Side-chain changes in a nanobody against a PaaI family thioesterase

The target was a PaaI family thioesterase from Eubacteriales, possibly one domain of the full protein: MNQTEFVEELKSVTESAAKQPERFNDRLGIYYLDCNIEEKWIELGFDVGEWSKNPSGDVHGGVICSLFDTATGMGAVALTQKNVTTTDISVSFLKPFSGTQYVFHIDYNNVGRRMVRAIGKAYDRQSGKLCATSMSSFMIVGERSMAMRV

The starting binder was this nanobody (VHH): QVQLQESGGGLVQPGGSLRLSCAASGRTFSTSDMGWFRQAPGKGREFVASINWVNGVADYTDSVKGRFTISRDNAKNTMYLQMNNLKPEDTATYYCARRDRPSSDSDGELKYHWGQGTQVTVSS

In silico complex, binder last:
């Protein structure tokens, strides 16, 4: 897969999230920002709505974990062209998510035969401040399904 | 090395309009966020607006929503900020900014390349 194909894959995956009405991904306000196939990283944006907020008006920690899982999983599928499933995810919360839009930068440190390992960083898009980090692993579980192709 | 050049600043009365331009030269940044920041005397530099160069997704600080519009022209490698209904509190030096790419080393924030700045003064 070359860089142009990688860009089109990530745009396609983020755009097709809305094809599953009432599904979690439809609520994330996810969009493509940037990627690099040779360096093995992606950047996705999120614009989550009020449903994601805790009583203090910040994005709920569980939602933030789900954003890392979703973004990292999408990039893992695009890089491997195979189905993956999350085996572990660890998130460190550094600052409240009090802004409007966020940039999730995901580095794929190891793309092996059976496993993908990644480090994520989430930034407030306006201030540029680092708000959370993640470490995660995905198991490669088989060939890409027709559902993943939409 | 990218170079950013702002233009279009000036003196304007309250309620007036200005259009800022930022021309980029050097390497292509077709996949980067670009934006405008401003700095009033004695204050820190603050975010005004940003746009993703590829998909056109924009964001604005609350104090300028509905008054300012960011746009881009990929063919000319130029970004614009249309500023309408200007107020005295909009008086500042306005900086064009391009987000530095890629930053795999987290130093606590995203890094930017800055232009030289253009002065906007809103005064009676």
């Amino acid at each position: 897969m070359n860089q142009t194909e990688f860009v089109e894959e990530l745009k396609s995956v983020t755009e097709s999230a809305a094809k599953q009405p009432e599904r979690f991904n439809d609520r994330l306000g996810i969009y493509y920002l940037d990627c690099n196939i040779e360096e093995k990283w992606i950047e996705l944006g999120f614009d989550v709505g009020e449903w994601s907020k805790n009583p203090s008006g910040d994005v709920h920690g569980g939602v933030i974990c789900s954003l890392f899982d979703t973004a990292t999983g999408m990039g893992a599928v695009a890089l491997t062209q195979k189905n993956v499933t999350t085996t572990d995810i660890s998130v460190s919360f550094l600052k409240p998510f009090s802004g409007t839009q966020y940039v999730f930068h995901i580095d794929y440190n190891n793309v092996g035969r059976r496993m993908v390992r990644a480090i994520g960083k989430a930034y407030d898009r306006q201030s540029g401040k680092l708000c959370a980090t993640s470490m995660s692993s995905f198991m490669i579980v088989g060939e890409r399904s027709m559902a993943m192709r939409v | 090395q990218v170079q950013l050049q702002e233009s279009g600043g000036g003196l304007v009365q309250p309620g007036g309009s200005l259009r800022l331009s930022c021309a980029a030269s050097g390497r292509t940044f077709s996949t980067s966020d670009m934006g405008w920041f401003r700095q009033a005397p004695g204050k820190g530099r603050e975010f005004v607006a940003s746009i993703n160069w590829v998909n056109g997704v924009a964001d604005y600080t609350d104090s300028v929503k509905g008054r300012f519009t960011i746009s881009r022209d990929n063919a000319k490698n130029t970004m614009y900020l249309q500023m309408n209904n200007l107020k005295p509190e909009d008086t500042a030096t306005y900086y064009c900014a391009r987000r530095d790419r890629p930053s795999s080393d987290s130093d606590g924030e995203l890094k930017y390349h800055w232009g030289q700045g253009t002065q906007v003064t809103v005064s009676s």

The site was made mostly of strand and loop residues. On the target's strands it included Y31, Y32, L33 and D34, along with W41, E43, Q101, H105, K121 and Y123. The loop from R125 to L130 and the helical residue K11 also took part. At the start, the binder's CDR1 reached target D34 and R125, its CDR2 lay along target Y31 to L33, and its CDR3 ran from target E43 and W41 across to L130. Both chains are numbered sequentially, so nanobody positions do not follow an antibody numbering scheme.

Every structure and outcome here came from a model's prediction of the interface, and none was measured. Each design was compared with the baseline, meaning the best design up to that point, beginning with the starting nanobody.

1. Changing S to P at position 104, in CDR3, was predicted to impair binding. The serine had only grazed target K121, and the proline design had no reliable binding pose. Proline removes a backbone NH and restricts the shapes a loop can take, which may have mattered more than the loss of that marginal contact.

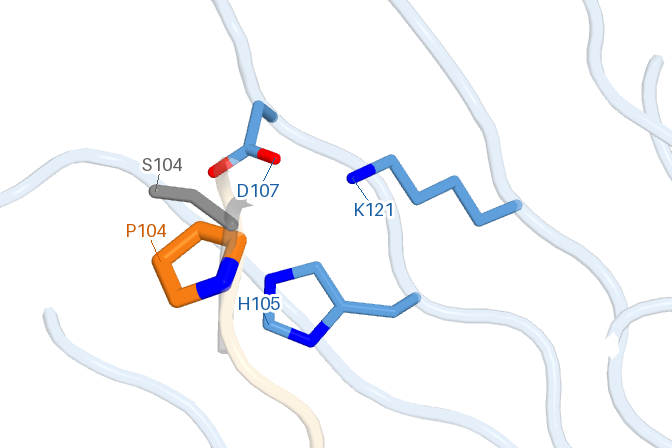
S to P at binder position 104 near target H105, D107 and K121, with the old side chain in gray, the new one in orange and the target's residues in blue. Dashes in these pictures mark polar contacts in a single prediction; some don't hold up in repeat predictions, and the text doesn't count them.

2. With S to G at position 50, in CDR2, the design scored below the baseline. The serine had sat at the edge of contact with target R125, and without it the binder could not be placed with confidence. Glycine gives up the hydroxyl and loosens the backbone. Either could have contributed, although so faint a contact explained little by itself.

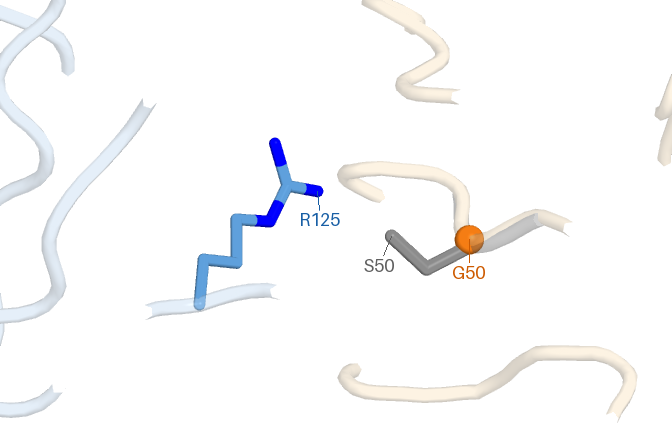
S to G at binder position 50, overlaid on the baseline's pose, with target R125.

3. N to D at position 52, also in CDR2, made computed binding go down. The asparagine had rested against target L33, whereas the aspartate design gave no dependable pose. The two side chains are nearly the same shape, so the likely cause was chemical: aspartate cannot donate a hydrogen bond, and its charge is costly to bury beside a leucine.

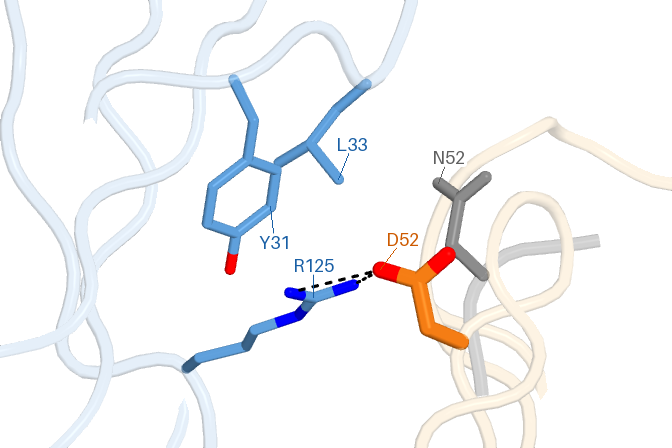
N to D at binder position 52, with target Y31, L33 and R125.

4. The design with S to R at position 50 was expected to be a weaker binder. The serine's light touch on target R125 gave way to an uncertain pose. A long, positive side chain next to a target arginine plausibly brought both crowding and repulsion. Neither removing the serine side chain nor replacing it with this much larger one had helped.

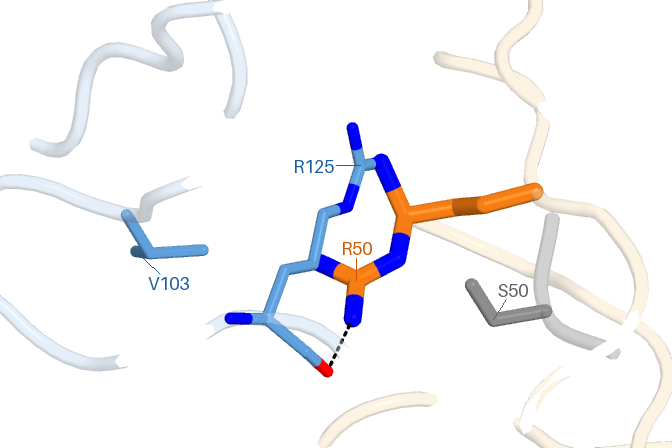
S to R at binder position 50, with target V103 and R125.

5. G to E at position 108, in CDR3, scored below the baseline. The glycine had formed a backbone-to-backbone hydrogen bond with target L130, and no trustworthy pose emerged with glutamate. Such a bond needs the two main chains to approach closely. Glycine may have allowed that through its small size or its access to backbone angles that other residues avoid.

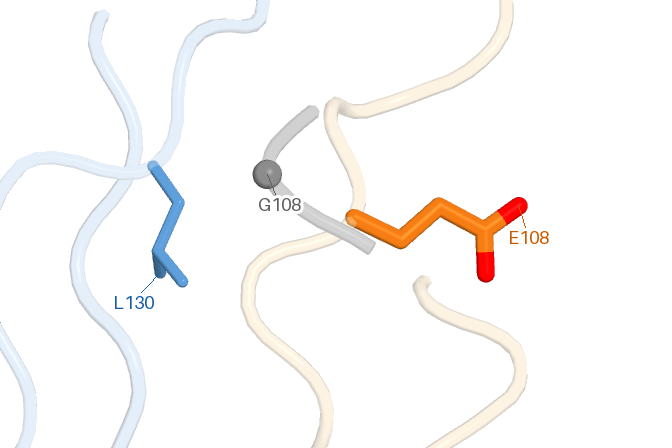
G to E at binder position 108, with target L130.

6. Computed binding went down with S to A at position 104. The serine had scarcely met target K121, yet the alanine design had no convincing pose. Only a hydroxyl was removed, and the contacts did not explain the result.

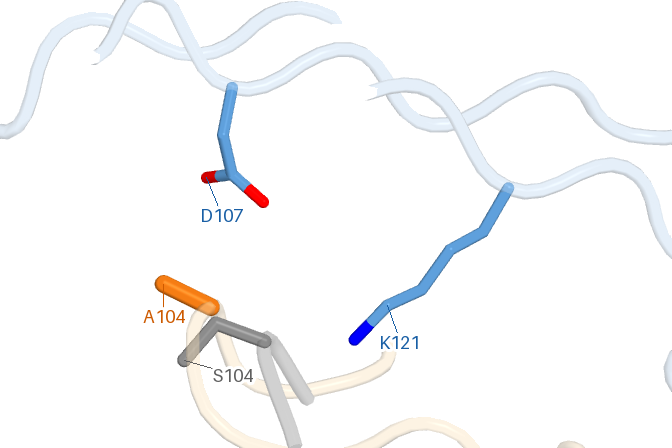
S to A at binder position 104, with target D107 and K121.

7. Replacing R with N at position 99, in CDR3, was predicted to impair binding. The arginine had made a salt bridge with target E43, and the asparagine design could not be docked reliably. Asparagine is polar but neutral and much shorter, so it probably offered neither the charge nor the reach to pair with that glutamate.

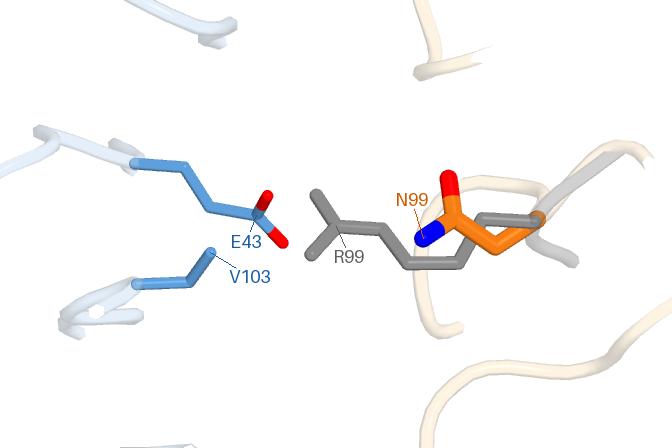
R to N at binder position 99, overlaid on the baseline's pose, with target E43 and V103.

8. S to N at position 32, in CDR1, was predicted to improve binding. The serine had made no consistent contact with the target, while the asparagine formed a hydrogen bond to the backbone of target L33. The longer side chain seems to have put an amide within reach of the strand's main chain, giving an idle position a partner. This design became the baseline.

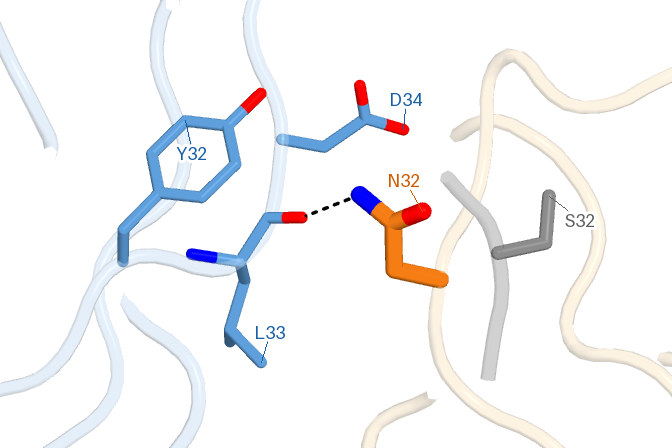
S to N at binder position 32, with target Y32, L33 and D34.

9. The design with N to V at position 55, in CDR2, scored above the baseline. The asparagine had hydrogen bonded to the backbone of target Y32, and the valine packed against that tyrosine instead. Elsewhere, binder S50 gained a hydrogen bond to target R125. A compact nonpolar side chain apparently suited this spot better, although the new bond at S50 may have supplied part of the gain. The valine was carried forward alongside binder N32.

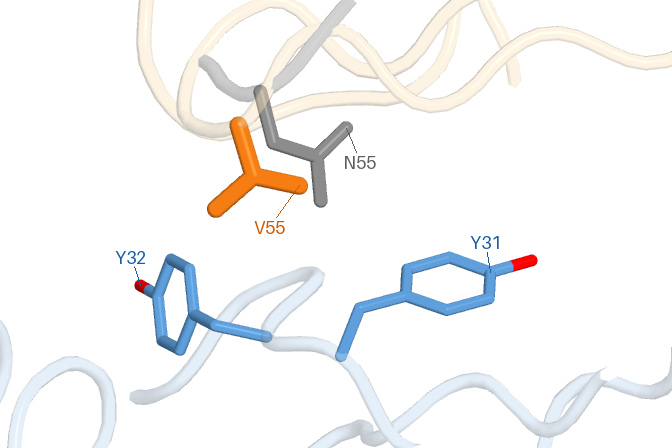
N to V at binder position 55, with target Y31 and Y32.

10. R to F at position 99 sent computed binding sharply down. The salt bridge to target E43 was no longer possible, and the pose became unreliable. Phenylalanine has bulk but nothing to offer a carboxylate. Since a small polar replacement and a large nonpolar one had both scored lower, the arginine's long, positively charged side chain was probably what counted.

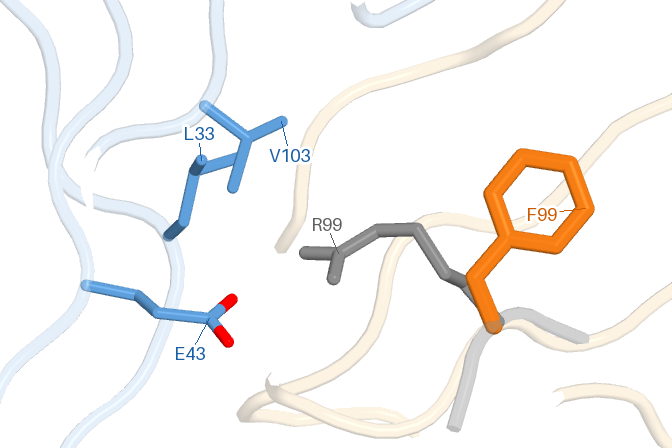
R to F at binder position 99, overlaid on the baseline's pose, with target L33, E43 and V103.

11. With P to L at position 102, in CDR3, the design was expected to be a much weaker binder. The proline had nestled against target H105 and Y123, and the leucine design found no credible pose. Both residues are nonpolar, so that property alone was not enough. The compact ring may have fitted between the target's side chains while also holding the loop in shape.

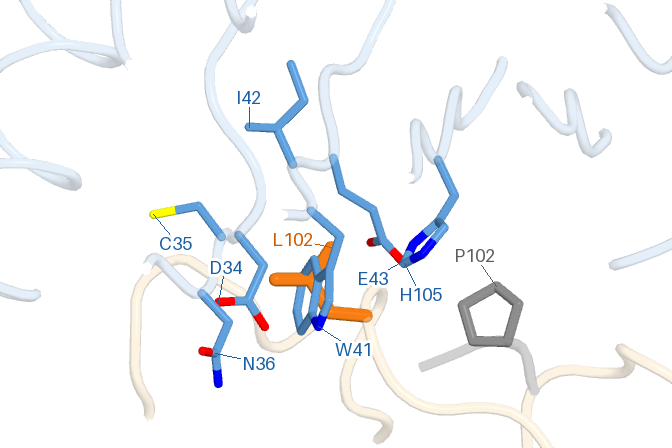
P to L at binder position 102, overlaid on the baseline's pose, with target residues including W41, E43 and H105.

12. S to A at position 104, now made on the baseline carrying N32 and V55, scored about the same as that baseline and was not kept. Here the serine had used its backbone to hydrogen bond with target K121, while the alanine only brushed the lysine. Neither that bond nor the hydroxyl appeared essential. The same change had scored lower in design 6, so its effect seemed to depend on the rest of the binder, with the improved interface perhaps better able to absorb it.

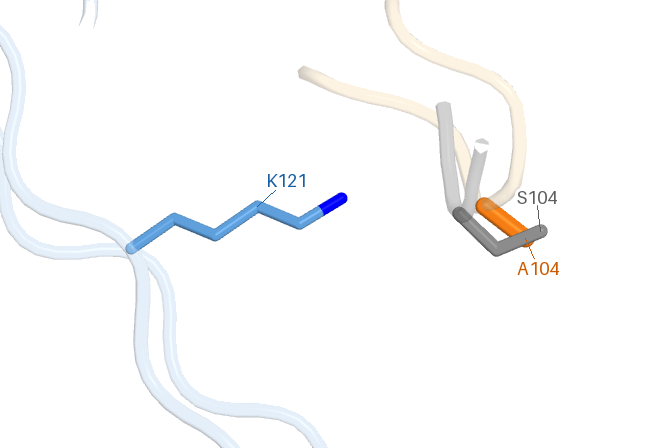
S to A at binder position 104, with target K121.

13. L to N at position 110, in CDR3, was predicted to impair binding severely. The leucine had done two jobs, packing against target Y123 and G128 and pairing its backbone with that of G128. With asparagine the binder's placement was uncertain. Asparagine could in principle make the same backbone bond, which suggested that the nonpolar packing was what held this part of the loop down.

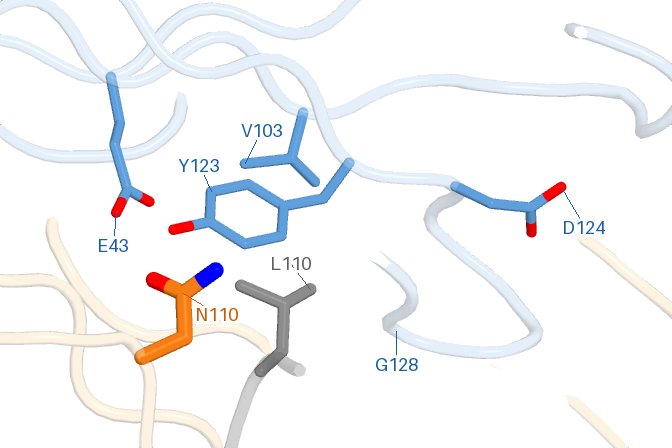
L to N at binder position 110, overlaid on the baseline's pose, with target residues including V103, Y123 and G128.

14. The design with I to W at position 51, in CDR2, scored far below the baseline. The isoleucine had made only glancing contact with target R125, and the tryptophan design lacked a dependable pose. That contact could hardly explain so large a drop. This residue usually points into a nanobody's own core, so tryptophan may have distorted the support for CDR2.

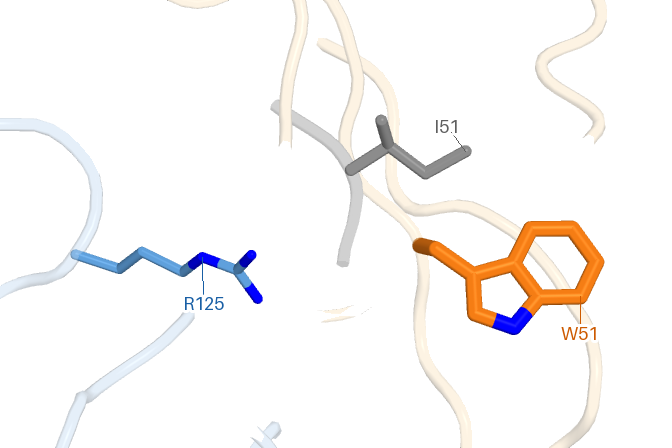
I to W at binder position 51, with target R125.

15. Computed binding fell steeply with V to F at position 54, in CDR2. The valine had lain against target K11 and Y32, and no well-defined pose was found with phenylalanine. The change kept the side chain nonpolar while making it considerably larger, so the space between the target's helix and strand was probably too tight for a ring.

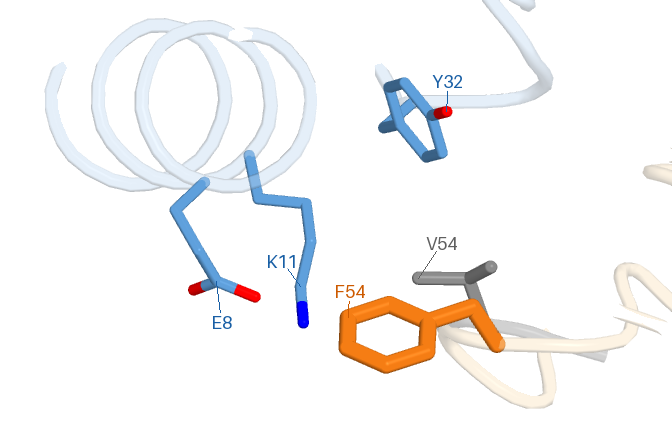
V to F at binder position 54, overlaid on the baseline's pose, with target E8, K11 and Y32.

16. S to Y at position 50 was expected to give a far weaker binder. The serine had hydrogen bonded to target R125. The tyrosine bonded to target Y31 instead and packed against both Y31 and R125. Binder L110 also gained packing on target V103, and binder Y112 a hydrogen bond to the backbone of R125. However, the backbones of binder V57 and A58 lost their hydrogen bonds to target R125 and Q101, respectively, and binder D59 stopped packing on target Q126. The ring may have made its own contacts at the cost of pushing CDR2 out of place. Serine had now outscored glycine, arginine and tyrosine, consistent with a position suited to a small polar side chain.

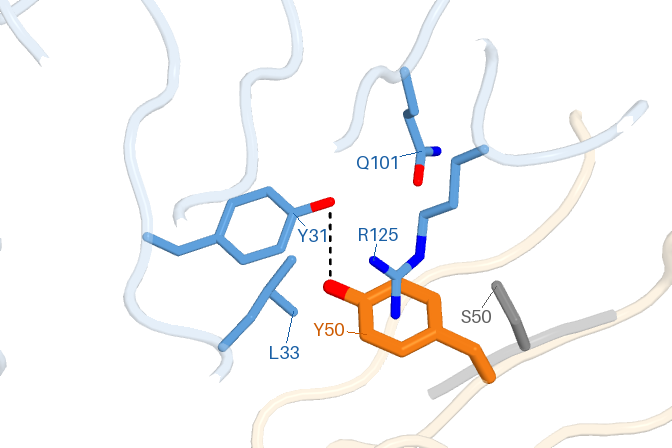
S to Y at binder position 50, with target Y31, L33, Q101 and R125.

17. D to L at position 33, in CDR1, was predicted to improve binding greatly. The aspartate had formed a salt bridge with target R125. The leucine packed against target L33 and D34, and the binder shifted its pose. Binder T31 gained packing on target W41, the backbone of binder N32 bonded to target D34, and framework F47 packed on target R125. In exchange, binder N52 lost its packing on target L33, and binder V54 left target K11 and Y32. Despite its salt bridge, the aspartate may have been a poor neighbour for a leucine and an acidic residue on the target. Removing that charge and adding nonpolar surface plausibly let the whole binder seat better. This design became the baseline.

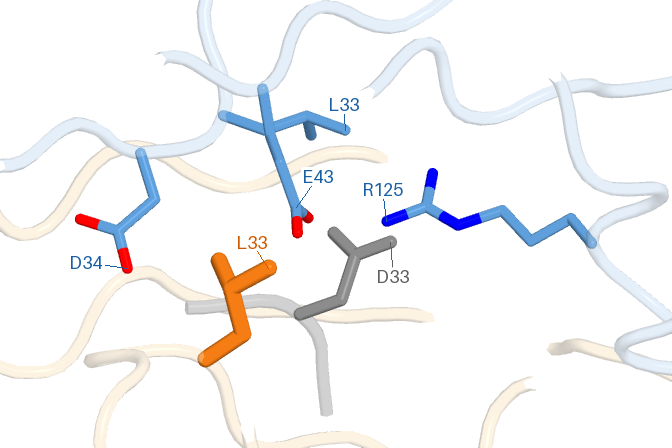
D to L at binder position 33, with target L33, D34, E43 and R125.

18. With S to D at position 106, in CDR3, computed binding went down. Neither residue made a lasting contact with the target. Elsewhere, binder S30, D59 and T61 gained hydrogen bonds to target E39, Y31 and Q126, respectively, and a close approach of like charges between binder D62 and target D47 disappeared. Against this, binder R101 lost its packing on target H105. That loss, or an effect of the added charge on the loop's shape, may have outweighed the gains, but the contacts gave no clear explanation.

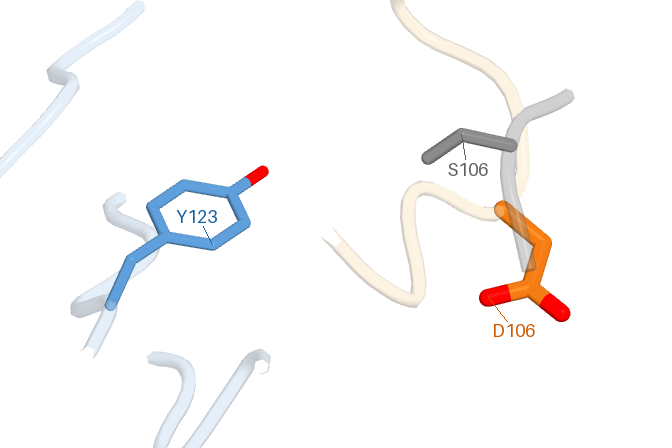
S to D at binder position 106, with target Y123.

The best design overall was design 17, which combined S to N at position 32, N to V at position 55 and D to L at position 33. It scored far above the starting nanobody, and its interface was predicted with confidence.

Its sequence was: QVQLQESGGGLVQPGGSLRLSCAASGRTFSTNLMGWFRQAPGKGREFVASINWVVGVADYTDSVKGRFTISRDNAKNTMYLQMNNLKPEDTATYYCARRDRPSSDSDGELKYHWGQGTQVTVSS

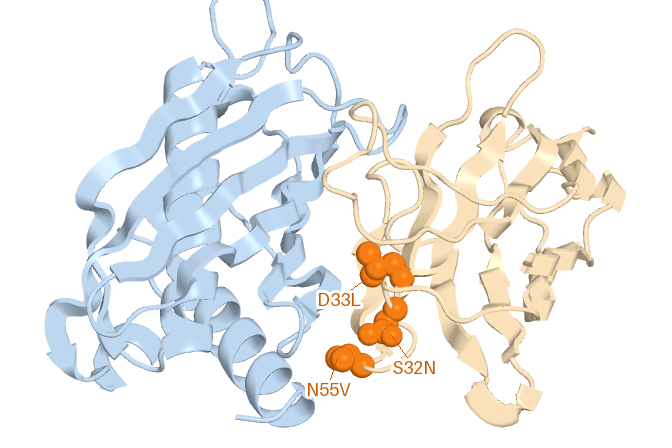
The whole final complex, with the target in pale blue, the binder in pale orange and the side chains that differ from the start as orange spheres.

Along the target's Y31 to D34 strand, the predictions favored modest nonpolar side chains mixed with neutral amides. In the final pose, binder L33 packed on target L33 and D34, binder N32 bonded to target D34, and binder N52 bonded to both D34 and the backbone of target L33. Binder V55 had moved onto target V7 and K11, with binder V57 against target Y32. Target R125 still had polar partners in binder S50 and D59, though position 59 was never varied.

In CDR3, the predictions favored keeping a long positive side chain at 99 for target E43, proline at 102 against target H105 and Y123, glycine at 108 for the backbone pairing with target L130, and leucine at 110 against target Y123 and G128. The final model also had salt bridges from binder R101 to target E39 and D107, from binder E109 to target K129, and from binder K65 to target D47, none of them tested by a direct change.

The predictions argued against aspartate at binder positions 33, 52 and 106, proline at 104, glycine or large residues at 50, and aromatic bulk at 51 or 54. They favored side chains that matched the size and polarity of their surroundings, even when that meant giving up a hydrogen bond or a salt bridge.